Side-chain requirements of a minibinder against YsmB

A loop tyrosine, flanked in sequence by a methionine and a leucine, is the most distinctive residue of the site considered here on YsmB, an uncharacterized HTH-type transcriptional regulator from Bacillus subtilis. The site also includes a pair of prolines, a valine and several arginines, so it presents both nonpolar surface and positive charge. The binder is an 87-residue helical miniprotein. All structures and binding outcomes described here are computer predictions, and none has been measured.

Target sequence: MTSKPLEHVADIEKSLRHIAAIIKQKGREILNQYAITPPQFVGLQWLYELGDMTIGELSGKMYLACSTTTDLIDRMQKNELVERVKDPADRRVVRIHLLPEGERIIQEVITKRQEYLRDMFESFTDEEIAIFEKSLMKLQHEMKRK

Starting binder sequence: MSLLFGLPDSASEAERREYHRRRLGNGLILEAAYSGDFELYSALVDRYLDDPRKRAAARAIFEEYRRTGDRARFFDAMFEVFMGDFL

The two are predicted to dock like this:
């Protein structure tokens, strides 16, 4: 189609790598303010986003074996971040439920990440932000599809 | 965080194979470490972690684990190795 996307793609690829590294570092700095670990945070995030989940479901989302996920959940339950509850439709099914302290932590971490990003956009116009969001969502969609 | 957790409904066969490969590899690597089998651990790291930086990190993390015996610290560090590329 066009003969020049390679120059733009090279600059975009570099920028994405650098932005991802910066965001990752900032996320770790925020997380260090809380008494939870990265796997605990990822587990809390899934429960927050999707609601109550079985160990099997969480293990799949976290790319972990069920036994490893059970150990993680045991530690989180001991710290009162989550609890095991029986599925109302089937008493044999146990689901992991987010407790108020776990919910507070995940909400605060999400809020701090968004505040950081809002600060970075202070020099952008509203139109620039809208275009940026649209382009990122389109790229994300294409990456998920392929 | 926008990690691509799990398989999208429209995942290709190649994507499904990669998902299962990664999940299996993560489990085998952790199991080898917990059993104290550092030769198996190193072989699994070479087989399942494609990124040389991840391999180096995994080896350094295991070296610390051998000294401390701190399984939870080991798991937390290795989780970041497994999942850091979804950022």
């Amino acid at each position: 189609m066009t003969s020049k996307p390679l120059e733009h793609v090279a600059d975009i690829e570099k920028s994405l790598r650098h932005i991802a590294a910066i965001i990752k570092q900032k996320g770790r700095e925020i997380l260090n303010q809380y008494a939870i670990t990265p796997p605990q945070f990822v587990g809390l995030q899934w429960l927050y986003e999707l609601g109550d989940m079985t160990i099997g479901e969480l293990s799949g989302k976290m790319y972990l074996a069920c036994s490893t996920t059970t150990d993680l959940i045991d530690r989180m339950q001991k710290n009162e971040l989550v609890e095991r509850v029986k599925d109302p439709a089937d008493r044999r099914v146990v689901r992991i439920h987010l407790l108020p302290e776990g919910e507070r932590i995940i909400q605060e971490v999400i809020t701090k990440r968004q505040e950081y990003l809002r600060d970075m956009f202070e020099s952008f116009t509203d139109e620039e932000i809208a275009i940026f969001e649209k382009s990122l969502m389109k790229l994300q969609h294409e990456m998920k599809r392929k | 965080m926008s990690l691509l957790f799990g398989l999208p409904d429209s995942a290709s066969e190649a994507e499904r194979r990669e998902y299962h490969r990664r999940r299996l590899g993560n489990g085998l690597i952790l199991e080898a470490a917990y059993s104290g089998d550092f030769e198996l651990y190193s072989a699994l790291v070479d087989r399942y972690l494609d990124d040389p930086r991840k391999r180096a990190a995994a080896r350094a993390i295991f070296e610390e684990y051998r000294r401390t015996g701190d399984r939870a610290r080991f798991f937390d560090a290795m989780f970041e190795v497994f999942m850091g590329d979804f950022l």

The starting binder meets the target mainly through two helices. On helix 2, Y19, R22, R23 and N26 gather around the target's loop tyrosine, Y63. On helix 5, F75 and F79 cover a largely nonpolar patch around target P39 and L64, while D76 and E80 make polar contacts with target T37 and R28. Each mutant is made from the running best, initially this design, and compared with it.

1. Consider G27I, which is predicted to improve binding. The glycine, in helix 2, has no lasting contact with the target, whereas the isoleucine rests against target L64 and A65. A branched hydrocarbon side chain suits these nonpolar loop residues, and it probably fills space that glycine leaves empty. Replacing glycine may also steady the helix. Binder F86 loses its contact with target Y63, but the balance is favorable and G27I is kept.

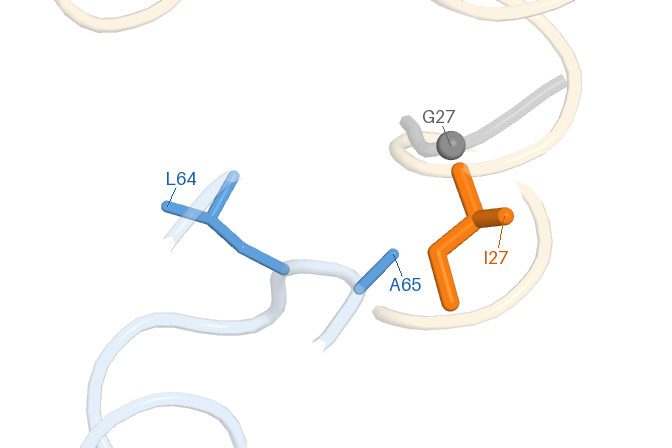
G27I is shown beside target L64 and A65, with the old side chain in gray, the new one in orange and the target's residues in blue. The close-ups each come from a single predicted structure, whose polar contacts are dashed; a bond that most other predictions lack is treated as absent in the text.

2. For the E15Q and A72D mutant, the modelled interface with the target binds better. In helix 5, A72 only grazes target R75, while the aspartate lies against that arginine and forms a salt bridge with it. Position 15, in helix 2, goes from no regular contact to a faint one with target K146. The new charge pair is the likelier source of the gain, although neither mutation is tested alone. Both enter the running best.

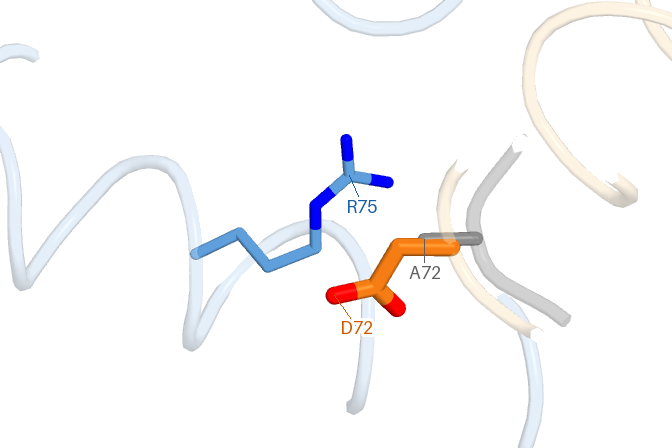
A72D is shown with target R75.

3. Versus the running best, the L3M, G6T and D72E mutant is predicted to be about as good a binder. Glutamate at 72 preserves the packing and the salt bridge with target R75, which suggests that the flexible arginine can pair with an acid of either length. In helix 1, T6 settles against target W46, which the glycine only brushes. Position 3 gives up its backbone hydrogen bond to target Y63, but binder L4 gains one. The running best is unchanged.

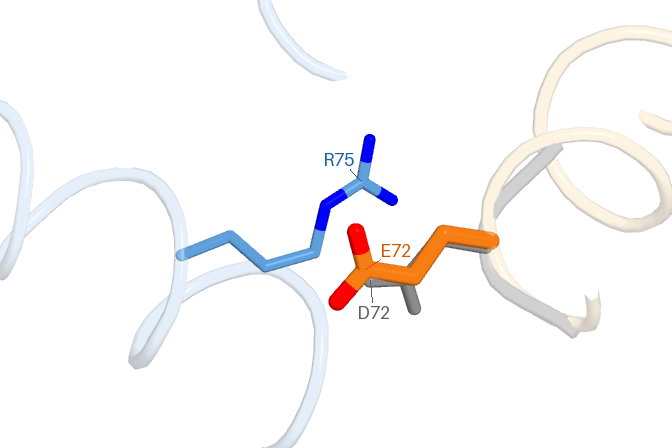
D72E is shown with target R75.

4. When F5P and F86L are applied, binding is expected to persist at about the same strength. In helix 1, F5 leans on target W46, whereas proline only skims W46, K61 and Y63. Neighboring binder residues may compensate, since S2 now meets target W46 and L4 meets target V42 and Q45. At the end of helix 5, position 86 goes from no stable contact to a marginal one with target Y63, and binder L87 lets go of target P38 and R113. The pair is not adopted.

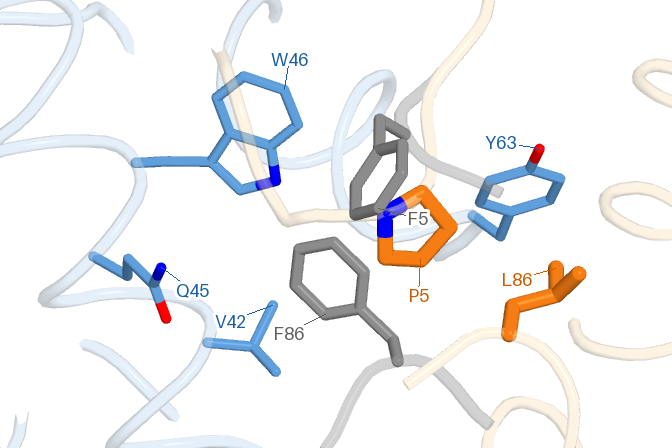
F5P and F86L are shown with target V42, Q45, W46 and Y63.

5. D76W on the binder sends predicted binding far below that of the running best. The aspartate, in helix 5, hydrogen-bonds to target T37, fits against T37 and P39, and forms a salt bridge with R75. With tryptophan, the binder cannot be placed reliably on the target, so no new contacts can be described. A small acid appears well matched to this spot between a hydroxyl and a positive charge, where a bulky neutral ring would lose the charge pairing and might crowd the interface. D76 stays.

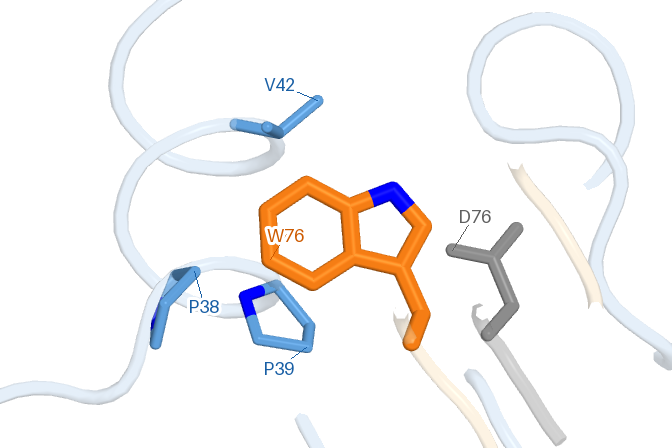
D76W is shown with target P38, P39 and V42, with the old binder laid onto the new pose.

6. The R23M and F75L mutant's affinity for the target is estimated to be far lower than that of the running best. R23, in helix 2, lies along target Y63 and hydrogen-bonds to S59 and the backbone of L64. Methionine touches target M62 and Y63 but makes neither bond. In helix 5, leucine at 75 retains the phenylalanine's contacts with target P39 and T68 but no longer reaches L64. The binder also moves, taking its Y19 and R22 off target Y63. Lost polar anchoring and reduced nonpolar coverage could both contribute, and both mutations are discarded.

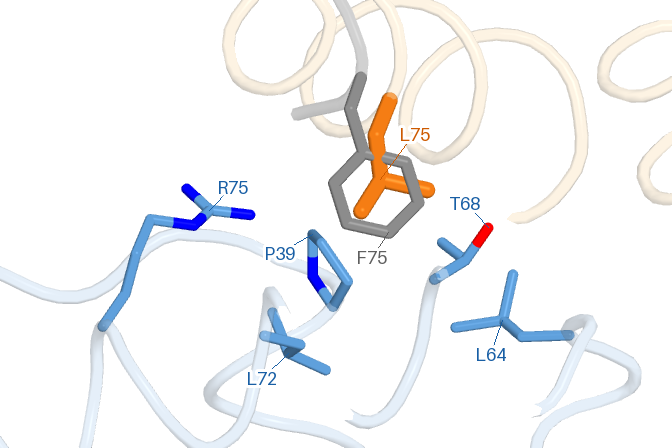
F75L is shown with target P39, L64, T68, L72 and R75.

7. Consider G6V, R23H and M83I, which together probably worsen predicted binding. Histidine at 23 still contacts target Y63 and bonds to the L64 backbone, but the bond to S59 is gone, perhaps because the side chain is shorter. In helix 5, M83 sits against target Y63, whereas isoleucine only grazes V42. V6 firms up the contact of helix 1 with target W46, while binder D76 loses its hydrogen bond to target T37 and its contact with P39. The likely decline cannot be assigned to one mutation, and none is retained.

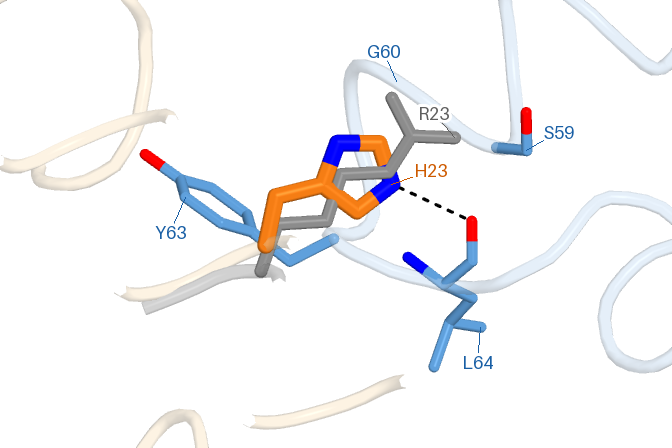
R23H is shown with target S59, G60, Y63 and L64.

8. For the F79A mutant, the interface is computed to bind far worse. F79, in helix 5, spans target P38, P39, V42, M62 and L64, bridging the proline pair and the residues on either side of Y63. The alanine mutant yields no trustworthy bound arrangement. Because this mutation is made alone, the loss belongs to position 79, and the natural inference is that a methyl group cannot fill the hydrophobic space occupied by the ring. The phenylalanine remains.

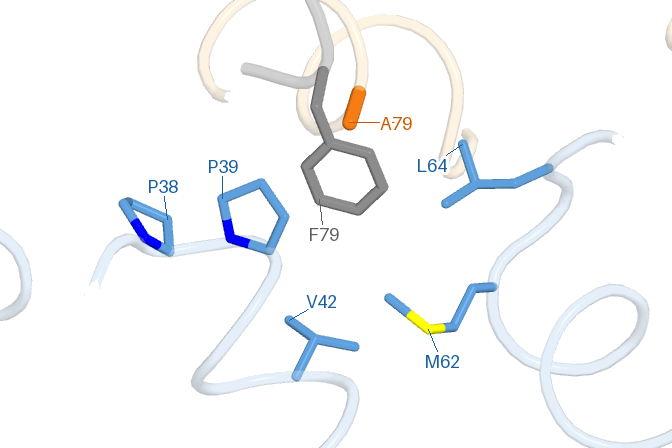
F79A is shown with target P38, P39, V42, M62 and L64.

9. Versus the running best, the L40A, E63A and F86L mutant is predicted to be a slightly stronger binder. These binder positions lie in helices 3, 4 and 5, respectively, and none holds a consistent contact with the target before or after mutation. Elsewhere, binder L87 loses its contact with target P38 and its backbone hydrogen bond to R113. The contacts do not explain the small gain. All three mutations pass into the running best.

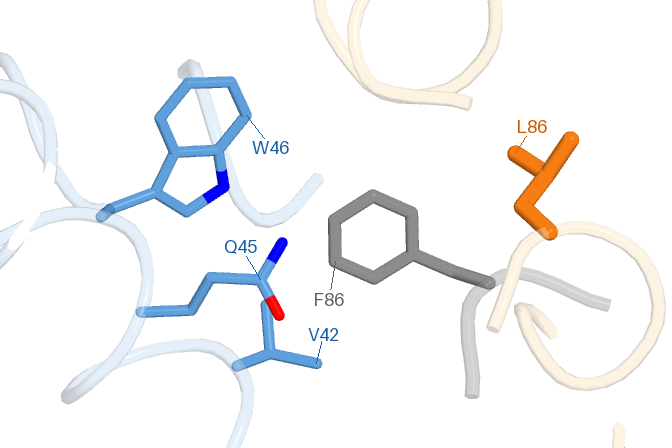
F86L is shown with target V42, Q45 and W46.

10. When F5P, R47K and D51T are applied, modelled binding stays essentially unchanged. Proline at 5 this time maintains the contact with target W46, though not the phenylalanine's backbone hydrogen bond to Y63. Binder L4 picks up target E49 and L50, binder L86 reaches target Y63, and F79 slips off target P38. Positions 47, in helix 3, and 51, in a loop, do not engage the target in either form. Helix 1 again seems able to rearrange at little cost. The mutations are set aside.

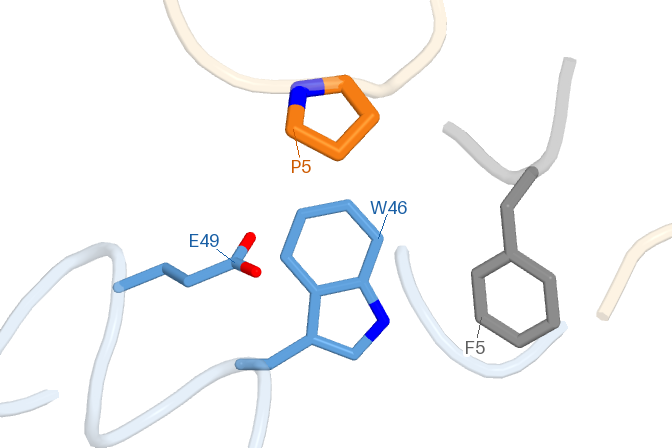
F5P is shown with target W46 and E49, with the old binder superimposed on the new pose.

11. R23F, A33V and F38L on the binder bring predicted binding sharply down from the running best. No dependable complex emerges. Beforehand, binder A33 in helix 2 and F38 in helix 3 have no sustained target contact, whereas R23 bonds to target S59 and the L64 backbone. A phenylalanine side chain cannot donate those hydrogen bonds, an explanation consistent with the methionine and histidine mutants. The other two mutations could nevertheless disturb the binder's own packing. None is kept.

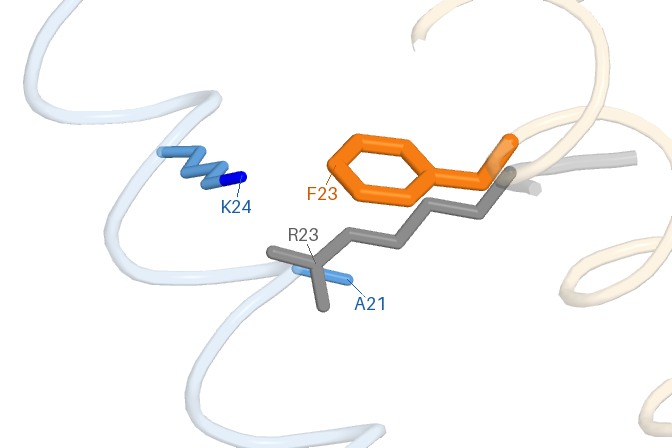
R23F is shown with target A21 and K24, with the old binder laid onto the new pose.

12. The I61V mutant's affinity for the target is estimated to be close to that of the running best. The mutation trims one carbon from a helix 4 side chain, and neither residue makes a persistent contact with the target. Binder S2 gains a contact with target W46 and a hydrogen bond to E49, but these additions near the amino terminus bring no evident benefit. The isoleucine is left in place.

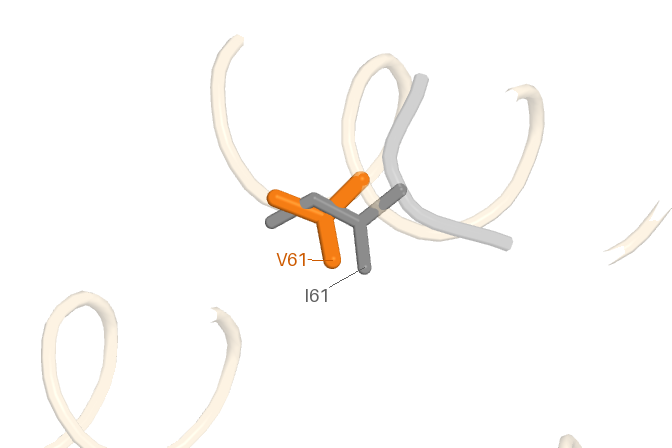
I61V is shown with no target residue near enough to be drawn.

13. Consider Y19L, which is predicted to worsen binding. The tyrosine, in helix 2, rests against target Y63 and hydrogen-bonds to the backbone of G60. Leucine preserves the contact with Y63 but has no hydroxyl for the bond. Other losses follow: binder R22 leaves target Y63, R23 loses its bond to target S59, and D76 loses its bond to target T37. The tyrosine therefore seems to help align the wider interface, which nonpolar contact alone does not achieve. Y19 is retained.

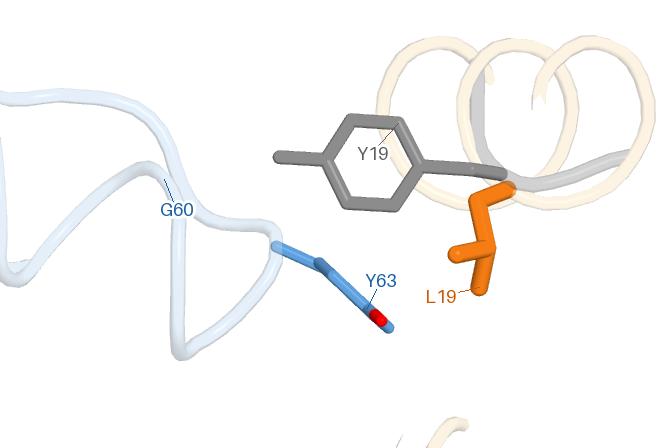
Y19L is shown with target G60 and Y63.

14. For the Y19V, I27L and F79L mutant, the modelled interface binds far worse. Valine at 19, like leucine, touches target Y63 without bonding to G60. Leucine at 27 holds target A65 but not L64. Leucine at 79 keeps target P39 and L64, but exchanges P38, V42 and M62 for T68 and L72. The binder sits differently, and its F75 comes away from target P39 and L64. The individual effects cannot be separated, but together they suggest that side-chain shape matters here as well as hydrophobicity. The mutant is dropped.

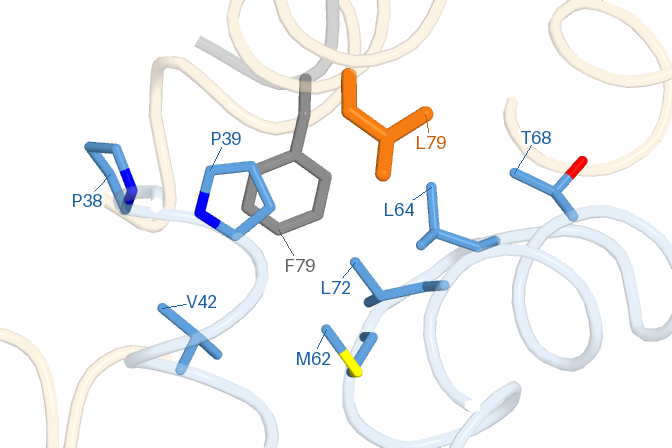
F79L is shown with target P38, P39, V42, M62, L64, T68 and L72.

15. Versus the running best, the S12T, E39A and F82L mutant is predicted to be the stronger binder. Binder positions 12, in a loop, 39, in helix 3, and 82, in helix 5, lack stable target contacts with either the old or the new residues. The binder nonetheless resettles, so that its F75 reaches target L72, E80 meets target P38 and L86 meets target V42. An indirect effect on the seating of helix 5 is plausible, although the contacts do not reveal which mutation is responsible. All three are accepted.

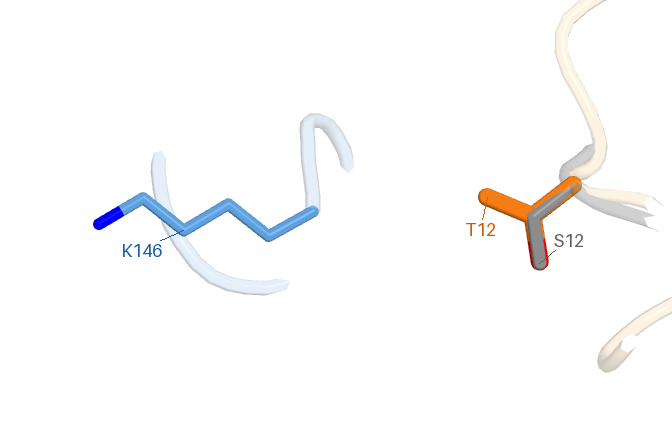
S12T is shown with target K146.

This last mutant is the best design overall. It carries S12T, E15Q, G27I, E39A, L40A, E63A, A72D, F82L and F86L, its interface is modelled with confidence, and it is predicted to bind far better than the starting design.

Final binder sequence: MSLLFGLPDSATEAQRREYHRRRLGNILILEAAYSGDFAAYSALVDRYLDDPRKRAAARAIFAEYRRTGDRDRFFDAMFEVLMGDLL

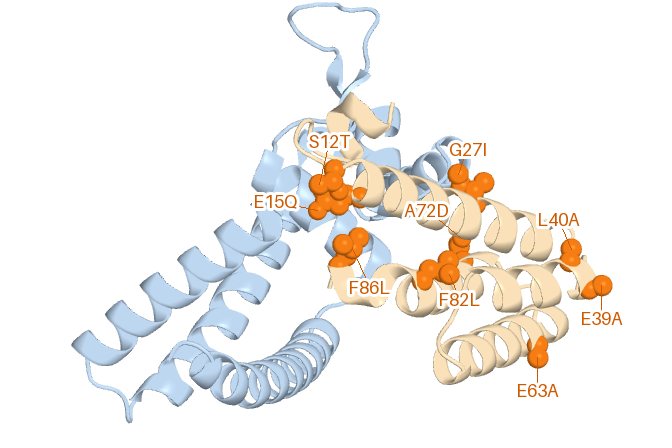
The final complex is shown with the target in pale blue, the binder in pale orange and the side chains that differ from the start as orange spheres.

The predictions favor a binder whose helix 2 holds the target's Y63 loop through both packing and hydrogen bonds. Tyrosine at 19 reaches the backbone of target G60, and arginine at 23 links target S59 to the L64 backbone. Binder R22 and N26, with M83 from helix 5, complete the surroundings of Y63. At 27, isoleucine is preferred to glycine and covers target L64 and A65.

On helix 5, the predictions favor large aromatic residues bordered by acids. Phenylalanine at 79 covers the patch formed by target P38, P39, V42, M62 and L64, and F75 extends that coverage, although its contribution is never isolated. Aspartate at 76 pairs with target T37 and R75, either acid appears to serve at 72 opposite R75, and E80 pairs with target R28.

The changes to avoid, by these predictions, are shrinking F79, placing a bulky neutral ring at 76, and removing the hydrogen-bonding groups at 19 or, on the evidence of combined mutants, at 23. Helix 1 tolerates several substitutions without offering a gain. Mutations outside the direct contacts can improve predicted binding, and those that do so here leave the main contact residues of helices 2 and 5 intact.